Antibody Fv designs against a Rhodobacterales PepSY domain-containing protein

Target sequence: MKPLIPVLVLALGPVGPALAQDAARPLSAIIADLEAQGYRIADIDVDRASIDVDATAPDGRRVDLRVDSGSGAILAETRDD

Starting Fv, with VH and VL each numbered sequentially: VH: EVKLHQSGAELVNPGASVKISCKAPGYNMNFFYLEWVKQRPGHGLEWIGEIFHLLGKTNYNEKFKDKATFTADTSSNTAYMQLSSLTSDDSAVYYCAKDDIRYWGQGTTVTVSS VL: DIELTQSPSSMYASLGERVTITCKASQDIIDNLNWFQQKPGKSPKTLIYHADKLMDGVPSRFSGSGSGQDYSLIISSLEFEDMGIYYCLQGFKLPFTFGGGTKLELK

This is the structural model for those sequences.
Amino acid sequence: MKPLIPVLVLALGPVGPALAQDAARPLSAIIADLEAQGYRIADIDVDRASIDVDATAPDGRRVDLRVDSGSGAILAETRDD
Amino acid sequence: EVKLHQSGAELVNPGASVKISCKAPGYNMNFFYLEWVKQRPGHGLEWIGEIFHLLGKTNYNEKFKDKATFTADTSSNTAYMQLSSLTSDDSAVYYCAKDDIRYWGQGTTVTVSS
Amino acid sequence: DIELTQSPSSMYASLGERVTITCKASQDIIDNLNWFQQKPGKSPKTLIYHADKLMDGVPSRFSGSGSGQDYSLIISSLEFEDMGIYYCLQGFKLPFTFGGGTKLELK
Repeated sequence: MKPLIPVLVLALGPVGPALAQDAARPLSAIIADLEAQGYRIADIDVDRASIDVDATAPDGRRVDLRVDSGSGAILAETRDD
Repeated sequence: EVKLHQSGAELVNPGASVKISCKAPGYNMNFFYLEWVKQRPGHGLEWIGEIFHLLGKTNYNEKFKDKATFTADTSSNTAYMQLSSLTSDDSAVYYCAKDDIRYWGQGTTVTVSS
Repeated sequence: DIELTQSPSSMYASLGERVTITCKASQDIIDNLNWFQQKPGKSPKTLIYHADKLMDGVPSRFSGSGSGQDYSLIISSLEFEDMGIYYCLQGFKLPFTFGGGTKLELK
């Protein structure tokens, strides 16, 4: 058995209340933020540490995004050419 | 390899409704835009609209917004298109498609009887 | 809506002939152009996506070219199995739209 991530109570951390804000965000929220930035999602492949996203970027180019599964940050954007 | 499987042919009466299913084995139907397309002889191909179920998002071609309704069922991993108030103009082959219509289903023929 | 004008609407060609089919978009679609083939009684089969990318399992005699508003499908040496109707499709802006088709028949 491997406890991968211990639950921490963040009393006075940078994020405020007892629930950690860096707890895994819902996938739907992460993807909705990408769409709000102007990406059109073509497919999603979820891995433990990252989300791989095929998308059309706001400028109309096809891209592959590597997205952090915890925060939803775009870690890499590569043109699909 | 993406394969899309659709429900079988339908013979229906005018004024009725029909519901067409679409599956992509090996893929989560919630994780992409599923496209729906109409093909009628002599009228070419027409995009009906799309659903992205993860986001609760639907986009309808204005021409079809009062004709087609998209749903998806997560438990069965199946997407549906319902066509309502059927007329002879709705007799066509209907396709589901994935990846901005890169992968096509086998098609579902709907025939609206007189 | 983005209009796709496909040319020719039909053509006859001989086995071994080089065939070119064109698709003109009413605005720049930034390579968001698919080509698909449909044989009688069959579902469509995508040959080319994103203007010039060949789908797996499609013979290398098929290629796509173009950019901006002007795109072409090329069959370098026509084979009997290539008969059917060819369509272009833009996936750049909603509603997605289709060319009118090109019927390819053997001479």

All structures and binding effects described here were inferred by computation, not observed in experiments.

Variant 1. With VH E50F, affinity was predicted to fall sharply. Glu50 had formed a salt bridge with target Arg40, whereas the uncharged Phe made no lasting contact. The bridge from VH Lys98 to target Asp43 also disappeared, as did some nearby packing. Arg40 appeared to need an acidic partner here.

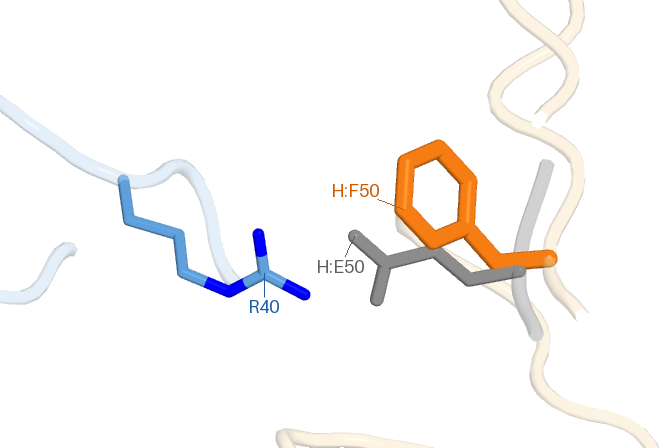
VH E50F beside target Arg40, with the old side chain gray, the new one orange and target residues blue. These views use one predicted model apiece and draw its polar contacts as dashes; some don't hold up in repeat predictions, and the text doesn't count them.

Variant 2. What VH F31M/Y33F/L54I with VL I30V did was greatly reduce predicted binding. VH Phe31 and Leu54 had covered a hydrophobic patch formed by target Leu27, Ile31 and Ile44. VH Tyr33 had hydrogen-bonded to target Glu35, which Phe cannot do, and VL Ile30 had touched target Gly60. The variant could not be placed reliably, so its new contacts were unknown.

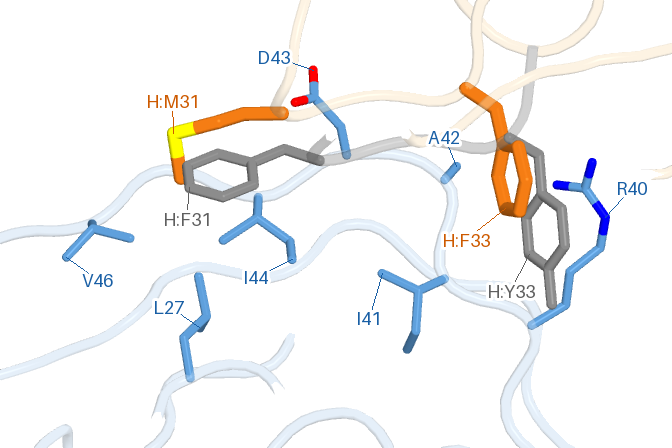
VH F31M/Y33F with target Leu27, Arg40, Ile41 and Ile44.

Variant 3. When VH L55I/D99G/D100I and VL I30Y were introduced, the prediction was much looser binding. VH Ile55 and VL Tyr30 kept their predecessors' contacts. However, VH Asp99 and Asp100 had paired with target Arg62 and Arg40, respectively, and those bridges gave way to packing of Ile100 on target Ala42. Removing acids from this basic surface was a likely cost.

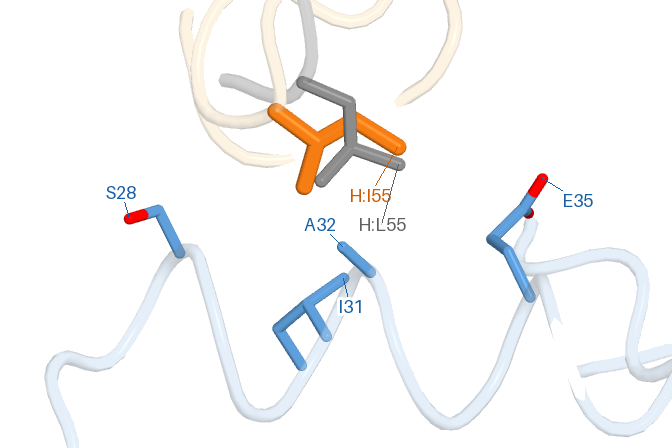
VH L55I with target Ser28, Ile31, Ala32 and Glu35.

Variant 4. On this prediction, VH L54I made binding weaker. Leu54 had rested on Leu27, Ser28 and Ile31 of the target helix, while Ile reached only Ser28. Ile is similarly hydrophobic but branches closer to the backbone, suggesting that shape mattered here.

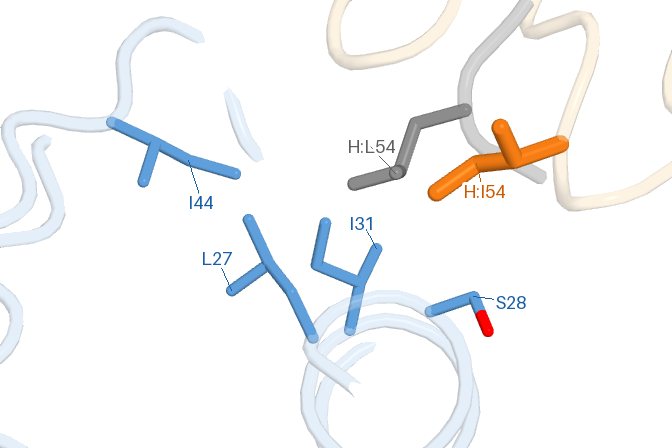
VH L54I with target Leu27, Ser28, Ile31 and Ile44.

Variant 5. Binding was modelled for VH Y33E/E50Q/D100E with VL F96E, which hurt it badly. Target Arg40 lost its salt bridges to VH Glu35, Glu50 and Asp100, along with packing from VH Tyr33 and VL Phe96. VH Glu100 paired with target Arg62 instead, and VH Glu33 lost the hydrogen bond to target Glu35. New backbone hydrogen bonds apparently could not compensate.

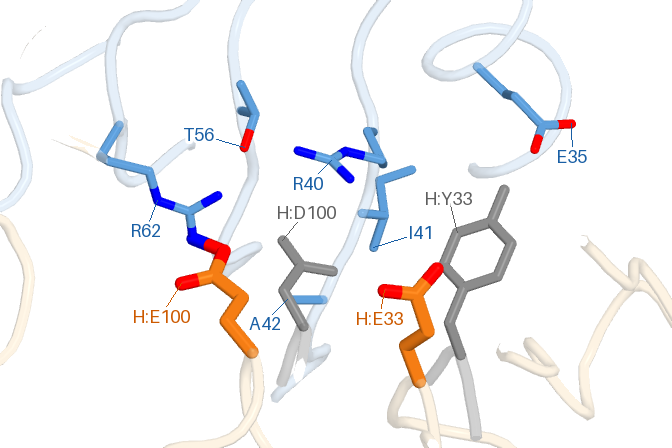
VH Y33E/D100E with target Glu35, Arg40, Ala42 and Arg62.

Variant 6. VH L54R, compared with the best design so far, produced far looser predicted binding. No dependable binding arrangement emerged. A long, charged side chain was probably a poor replacement for Leu against target Leu27 and Ile31.

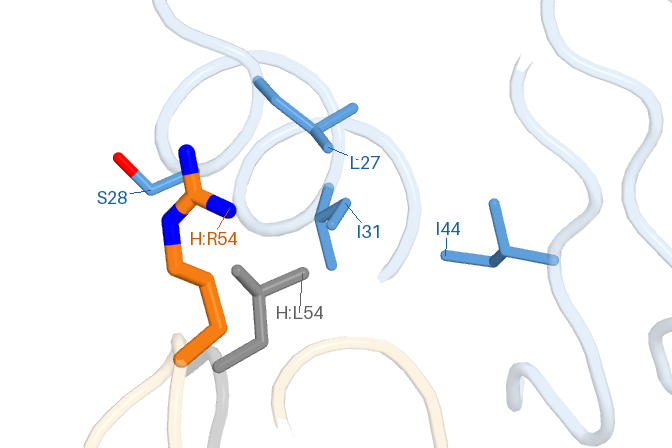
VH L54R with target Leu27, Ser28, Ile31 and Ile44.

Variant 7. With VL I30H, affinity was predicted to rise, and the substitution was carried forward. Ile30 had packed on target Gly60, while His30 made no persistent contact in this model. VL His50 gained a hydrogen bond to the Gly60 backbone, so the benefit may have been indirect.

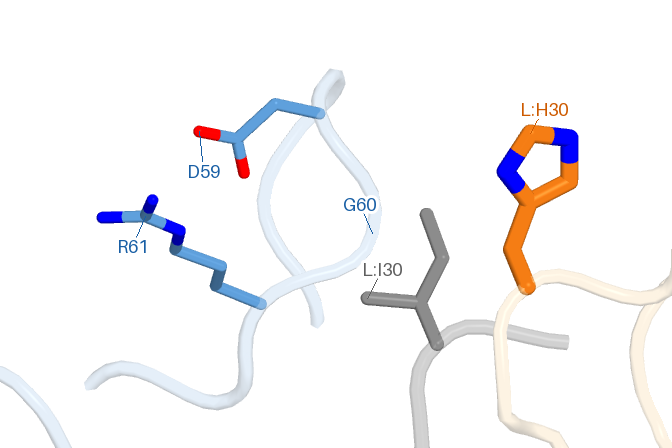
VL I30H with target Asp59, Gly60 and Arg61.

Variant 8. What VH F32G/F52Y/L55M/R102K did was markedly reduce predicted binding. Tyr52 kept target Ile31 and Ile41 but lost Ile44, and Met55 lost target Ser28. VH Leu54 came off target Ile31, and VH Lys98 lost its bridge to target Asp43. Gly32 gained a backbone hydrogen bond to target Ala42, and position 102 no longer crowded target Arg62 with positive charge, but the losses seemed to dominate.

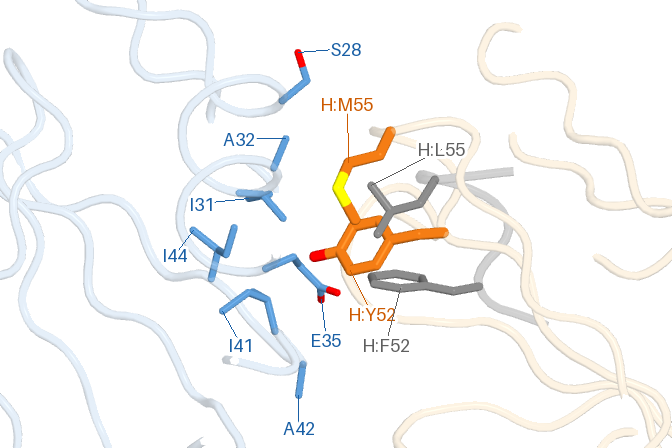
VH L55M/F52Y with target Ser28, Ile31, Ile41 and Ile44.

Variant 9. When VH F31V was introduced, the model gave much looser binding. Phe31 had lain against target Leu27 and Ile44, which the smaller Val only grazed. VH Phe52 also lost target Ile44, and VH Leu54 lost target Ile31. The large ring probably supported the whole hydrophobic cluster.

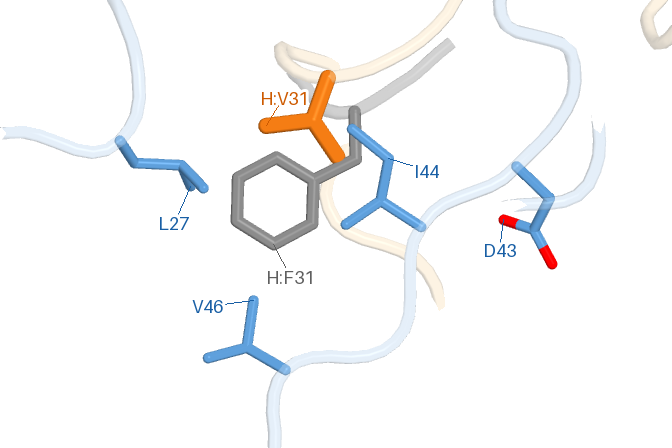
VH F31V with target Leu27, Ile44 and Val46.

Variant 10. On this prediction, VH Y33K/L55I with VL F92L/L94I made binding stronger, and all were carried forward. VH Lys33 replaced the Tyr hydrogen bond to target Glu35 with a salt bridge and bonded to the backbone of target Ile41 and Ala42, although it sat near the like-charged Arg40. VH Phe31 gained a backbone hydrogen bond to target Ile44 and packing on Val46.

VH Ile55 stayed on the helix, VL Leu92 newly reached target Gly60, and VL Ile94 brushed Arg40. VH Asp99 lost target Arg62 and ended up near the like-charged Asp43. No single substitution could be credited.

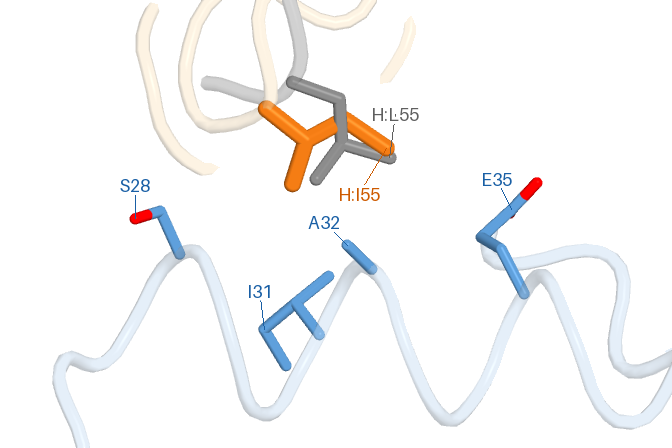
VH L55I with target Ser28, Ile31, Ala32 and Glu35.

Variant 11. Binding was modelled for VH K33Y/D99G with VL H30N/L92F, which hurt it severely. VH Tyr33 made a hydrogen bond to target Glu35 in place of the salt bridge, and the backbone bonds to target Ile41, Ala42 and Ile44 vanished. VL Asn30 hydrogen-bonded to target Gly60, which VL Phe92 hardly reached. VH Gly99 removed the acid near target Asp43, but the loosened grip on the strand probably mattered more.

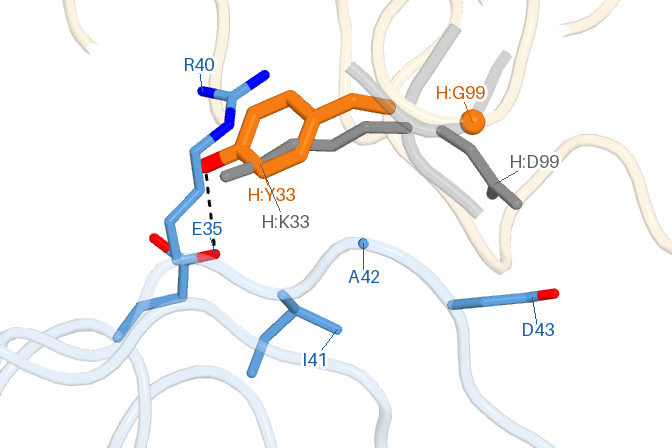
VH K33Y/D99G with target Glu35, Arg40, Ile41 and Asp43.

Variant 12. VH K33Y/D99S with VL H30F/L92F, compared with the best design so far, produced looser predicted binding. VH Tyr33 again gave up the salt bridge to target Glu35, and VH Ser99 only skimmed target Asp43. The backbone bonds to target Ala42 and Ile44 survived, and both new VL rings packed on target Gly60, perhaps explaining why the loss was milder than in variant 11.

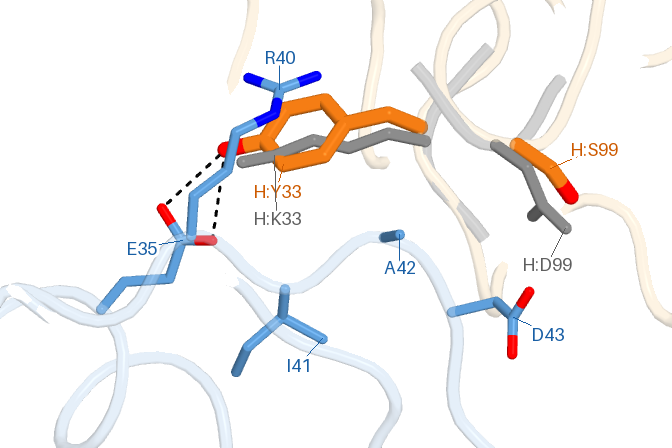
VH K33Y/D99S with target Glu35, Arg40, Ala42 and Asp43.

Variant 13. With VH F31L/L54E/D99E and VL H30E, affinity was predicted to fall steeply, and the Fv had no reliable placement. VH Leu31 shrank the side chain covering target Leu27, Ile44 and Val46, while VH Glu54 put a charge at the same hydrophobic patch. VH Glu99 retained an acid where Asp had neighboured target Asp43, and VL Glu30 added one by target Gly60. Their separate effects were unresolved.

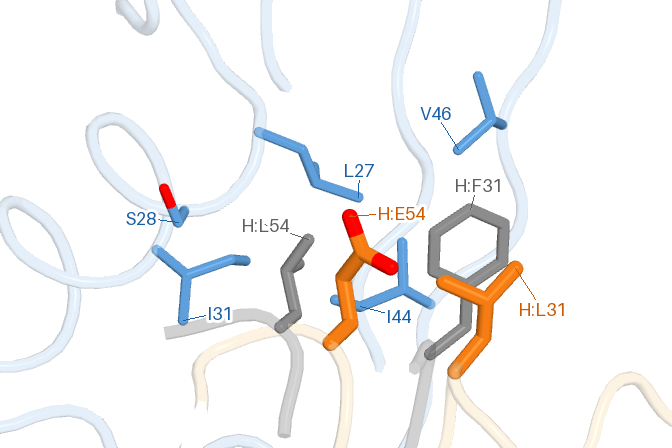
VH F31L/L54E with target Leu27, Ile31, Ile44 and Val46.

Variant 14. What VH F31M/F52Q/L54P/D100F did was drastically reduce predicted binding, again leaving no trustworthy model of the complex. Phe31, Phe52 and Leu54 had together covered the hydrophobic patch, and Asp100 had bridged target Arg40 and Arg62. Disturbing packing and charge pairing together was probably too much.

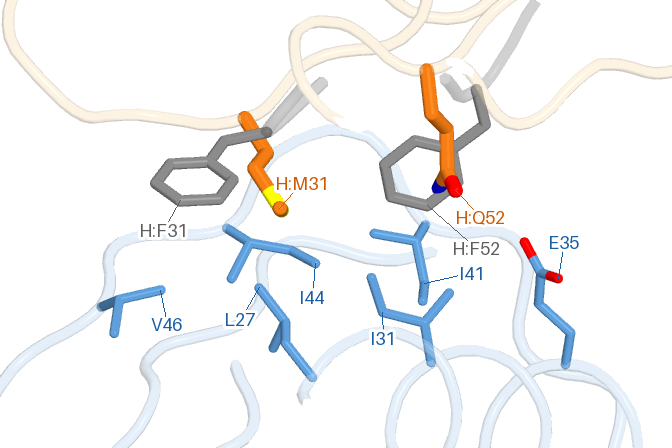
VH F31M/F52Q with target Leu27, Ile31, Ile41 and Ile44.

Variant 15. When VH M29V/L34M/D99S and VL G91S were introduced, the prediction was tighter binding, and all were carried forward. VH Ser99 replaced a like-charge encounter with target Asp43 by a hydrogen bond, and VH Arg102 gained a salt bridge to target Asp54. VH positions 29 and 34 had no steady target contact before or after, and VL position 91 still only brushed target Arg40. Ser99 was a plausible contributor, but it was never tested alone and had also appeared in variant 12.

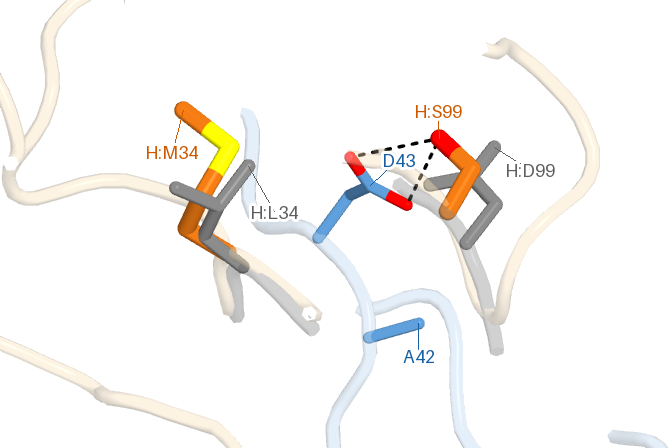
VH D99S/L34M with target Ala42 and Asp43.

Variant 16. On this prediction, VH L54R/R102N with VL H30F/H50N made binding much weaker. VH Arg54 still lay on target Leu27 and Ile31 but lost Ser28, and brought a charge to that nonpolar surface. VH Asn102 lost the bridge to target Asp54, and VL Asn50 lost the hydrogen bond to target Arg62. VL Phe30 kept the contact with target Gly60.

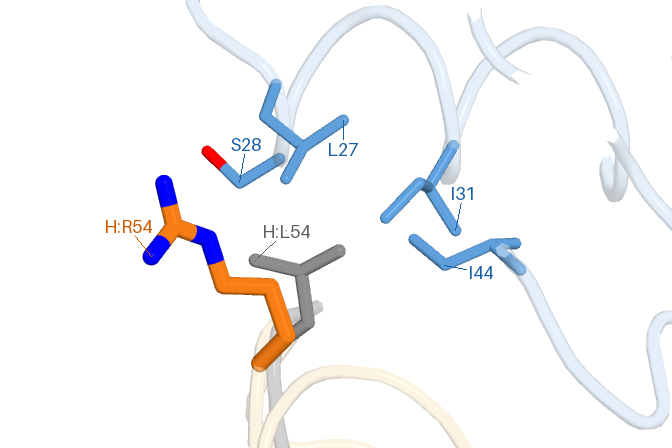
VH L54R with target Leu27, Ser28, Ile31 and Ile44.

Variant 17. Binding was modelled for VH F31N/F32S/F52L/D100M, which hurt it greatly. Asn31 held on to target Ile44 but lost Leu27 and Val46, and Leu52 lost target Ile31. Ser32 traded packing on target Asp43 for a hydrogen bond. Met100 packed on target Arg40 and Ala42 but could not replace the bridges to Arg40 and Arg62, and VH Glu35 lost Arg40 too. Both thinner packing and lost charge pairs probably contributed.

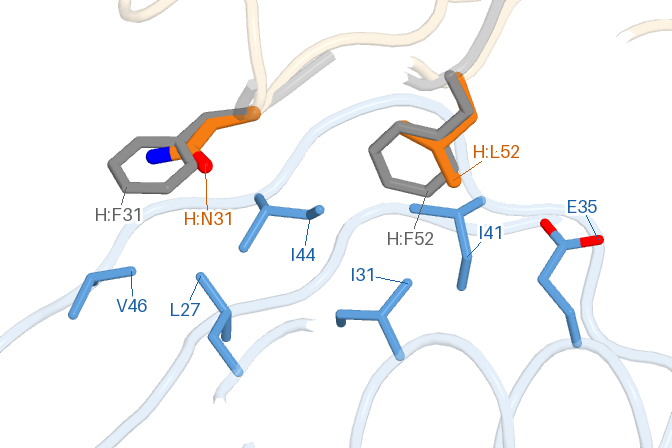
VH F31N/F52L with target Leu27, Ile31, Ile41 and Val46.

The best design overall was variant 15, carrying VH M29V/Y33K/L34M/L55I/D99S and VL I30H/G91S/F92L/L94I. Its interface was modelled with confidence, and it was predicted to bind far better than the starting Fv.

Final sequence: VH: EVKLHQSGAELVNPGASVKISCKAPGYNVNFFKMEWVKQRPGHGLEWIGEIFHLIGKTNYNEKFKDKATFTADTSSNTAYMQLSSLTSDDSAVYYCAKSDIRYWGQGTTVTVSS VL: DIELTQSPSSMYASLGERVTITCKASQDIHDNLNWFQQKPGKSPKTLIYHADKLMDGVPSRFSGSGSGQDYSLIISSLEFEDMGIYYCLQSLKIPFTFGGGTKLELK

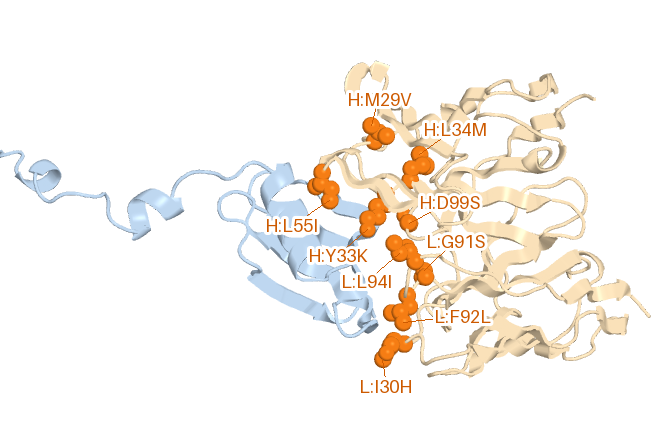
The whole final complex, with the target pale blue, the binder pale orange and side chains that differ from the start shown as orange spheres.

The predictions favored a well-fitted hydrophobic cover for target Leu27, Ile31, Ile41, Ile44 and Val46, supplied by aromatic rings at VH positions 31 and 52 and Leu at 54, with Ile55 along the helix. They also favored matched charges: VH Glu35, Glu50 and Asp100 around target Arg40, with Asp100 also reaching Arg62; VH Lys33 and Lys57 at target Glu35; VH Lys98 and neutral Ser99 at target Asp43; and VH Arg102 at target Asp54. Backbone hydrogen bonds from VH positions 31 and 33 held the target strand, while VL His30, Asn32, His50 and Leu92 covered target Gly60 and Arg62.

The clearest changes to avoid, each predicted to be harmful on its own, were Val at VH position 31, Ile or Arg at 54, and Phe at 50. Variants that replaced VH Phe52 or Asp100, or reverted Lys33, also fared worse, though always alongside other substitutions.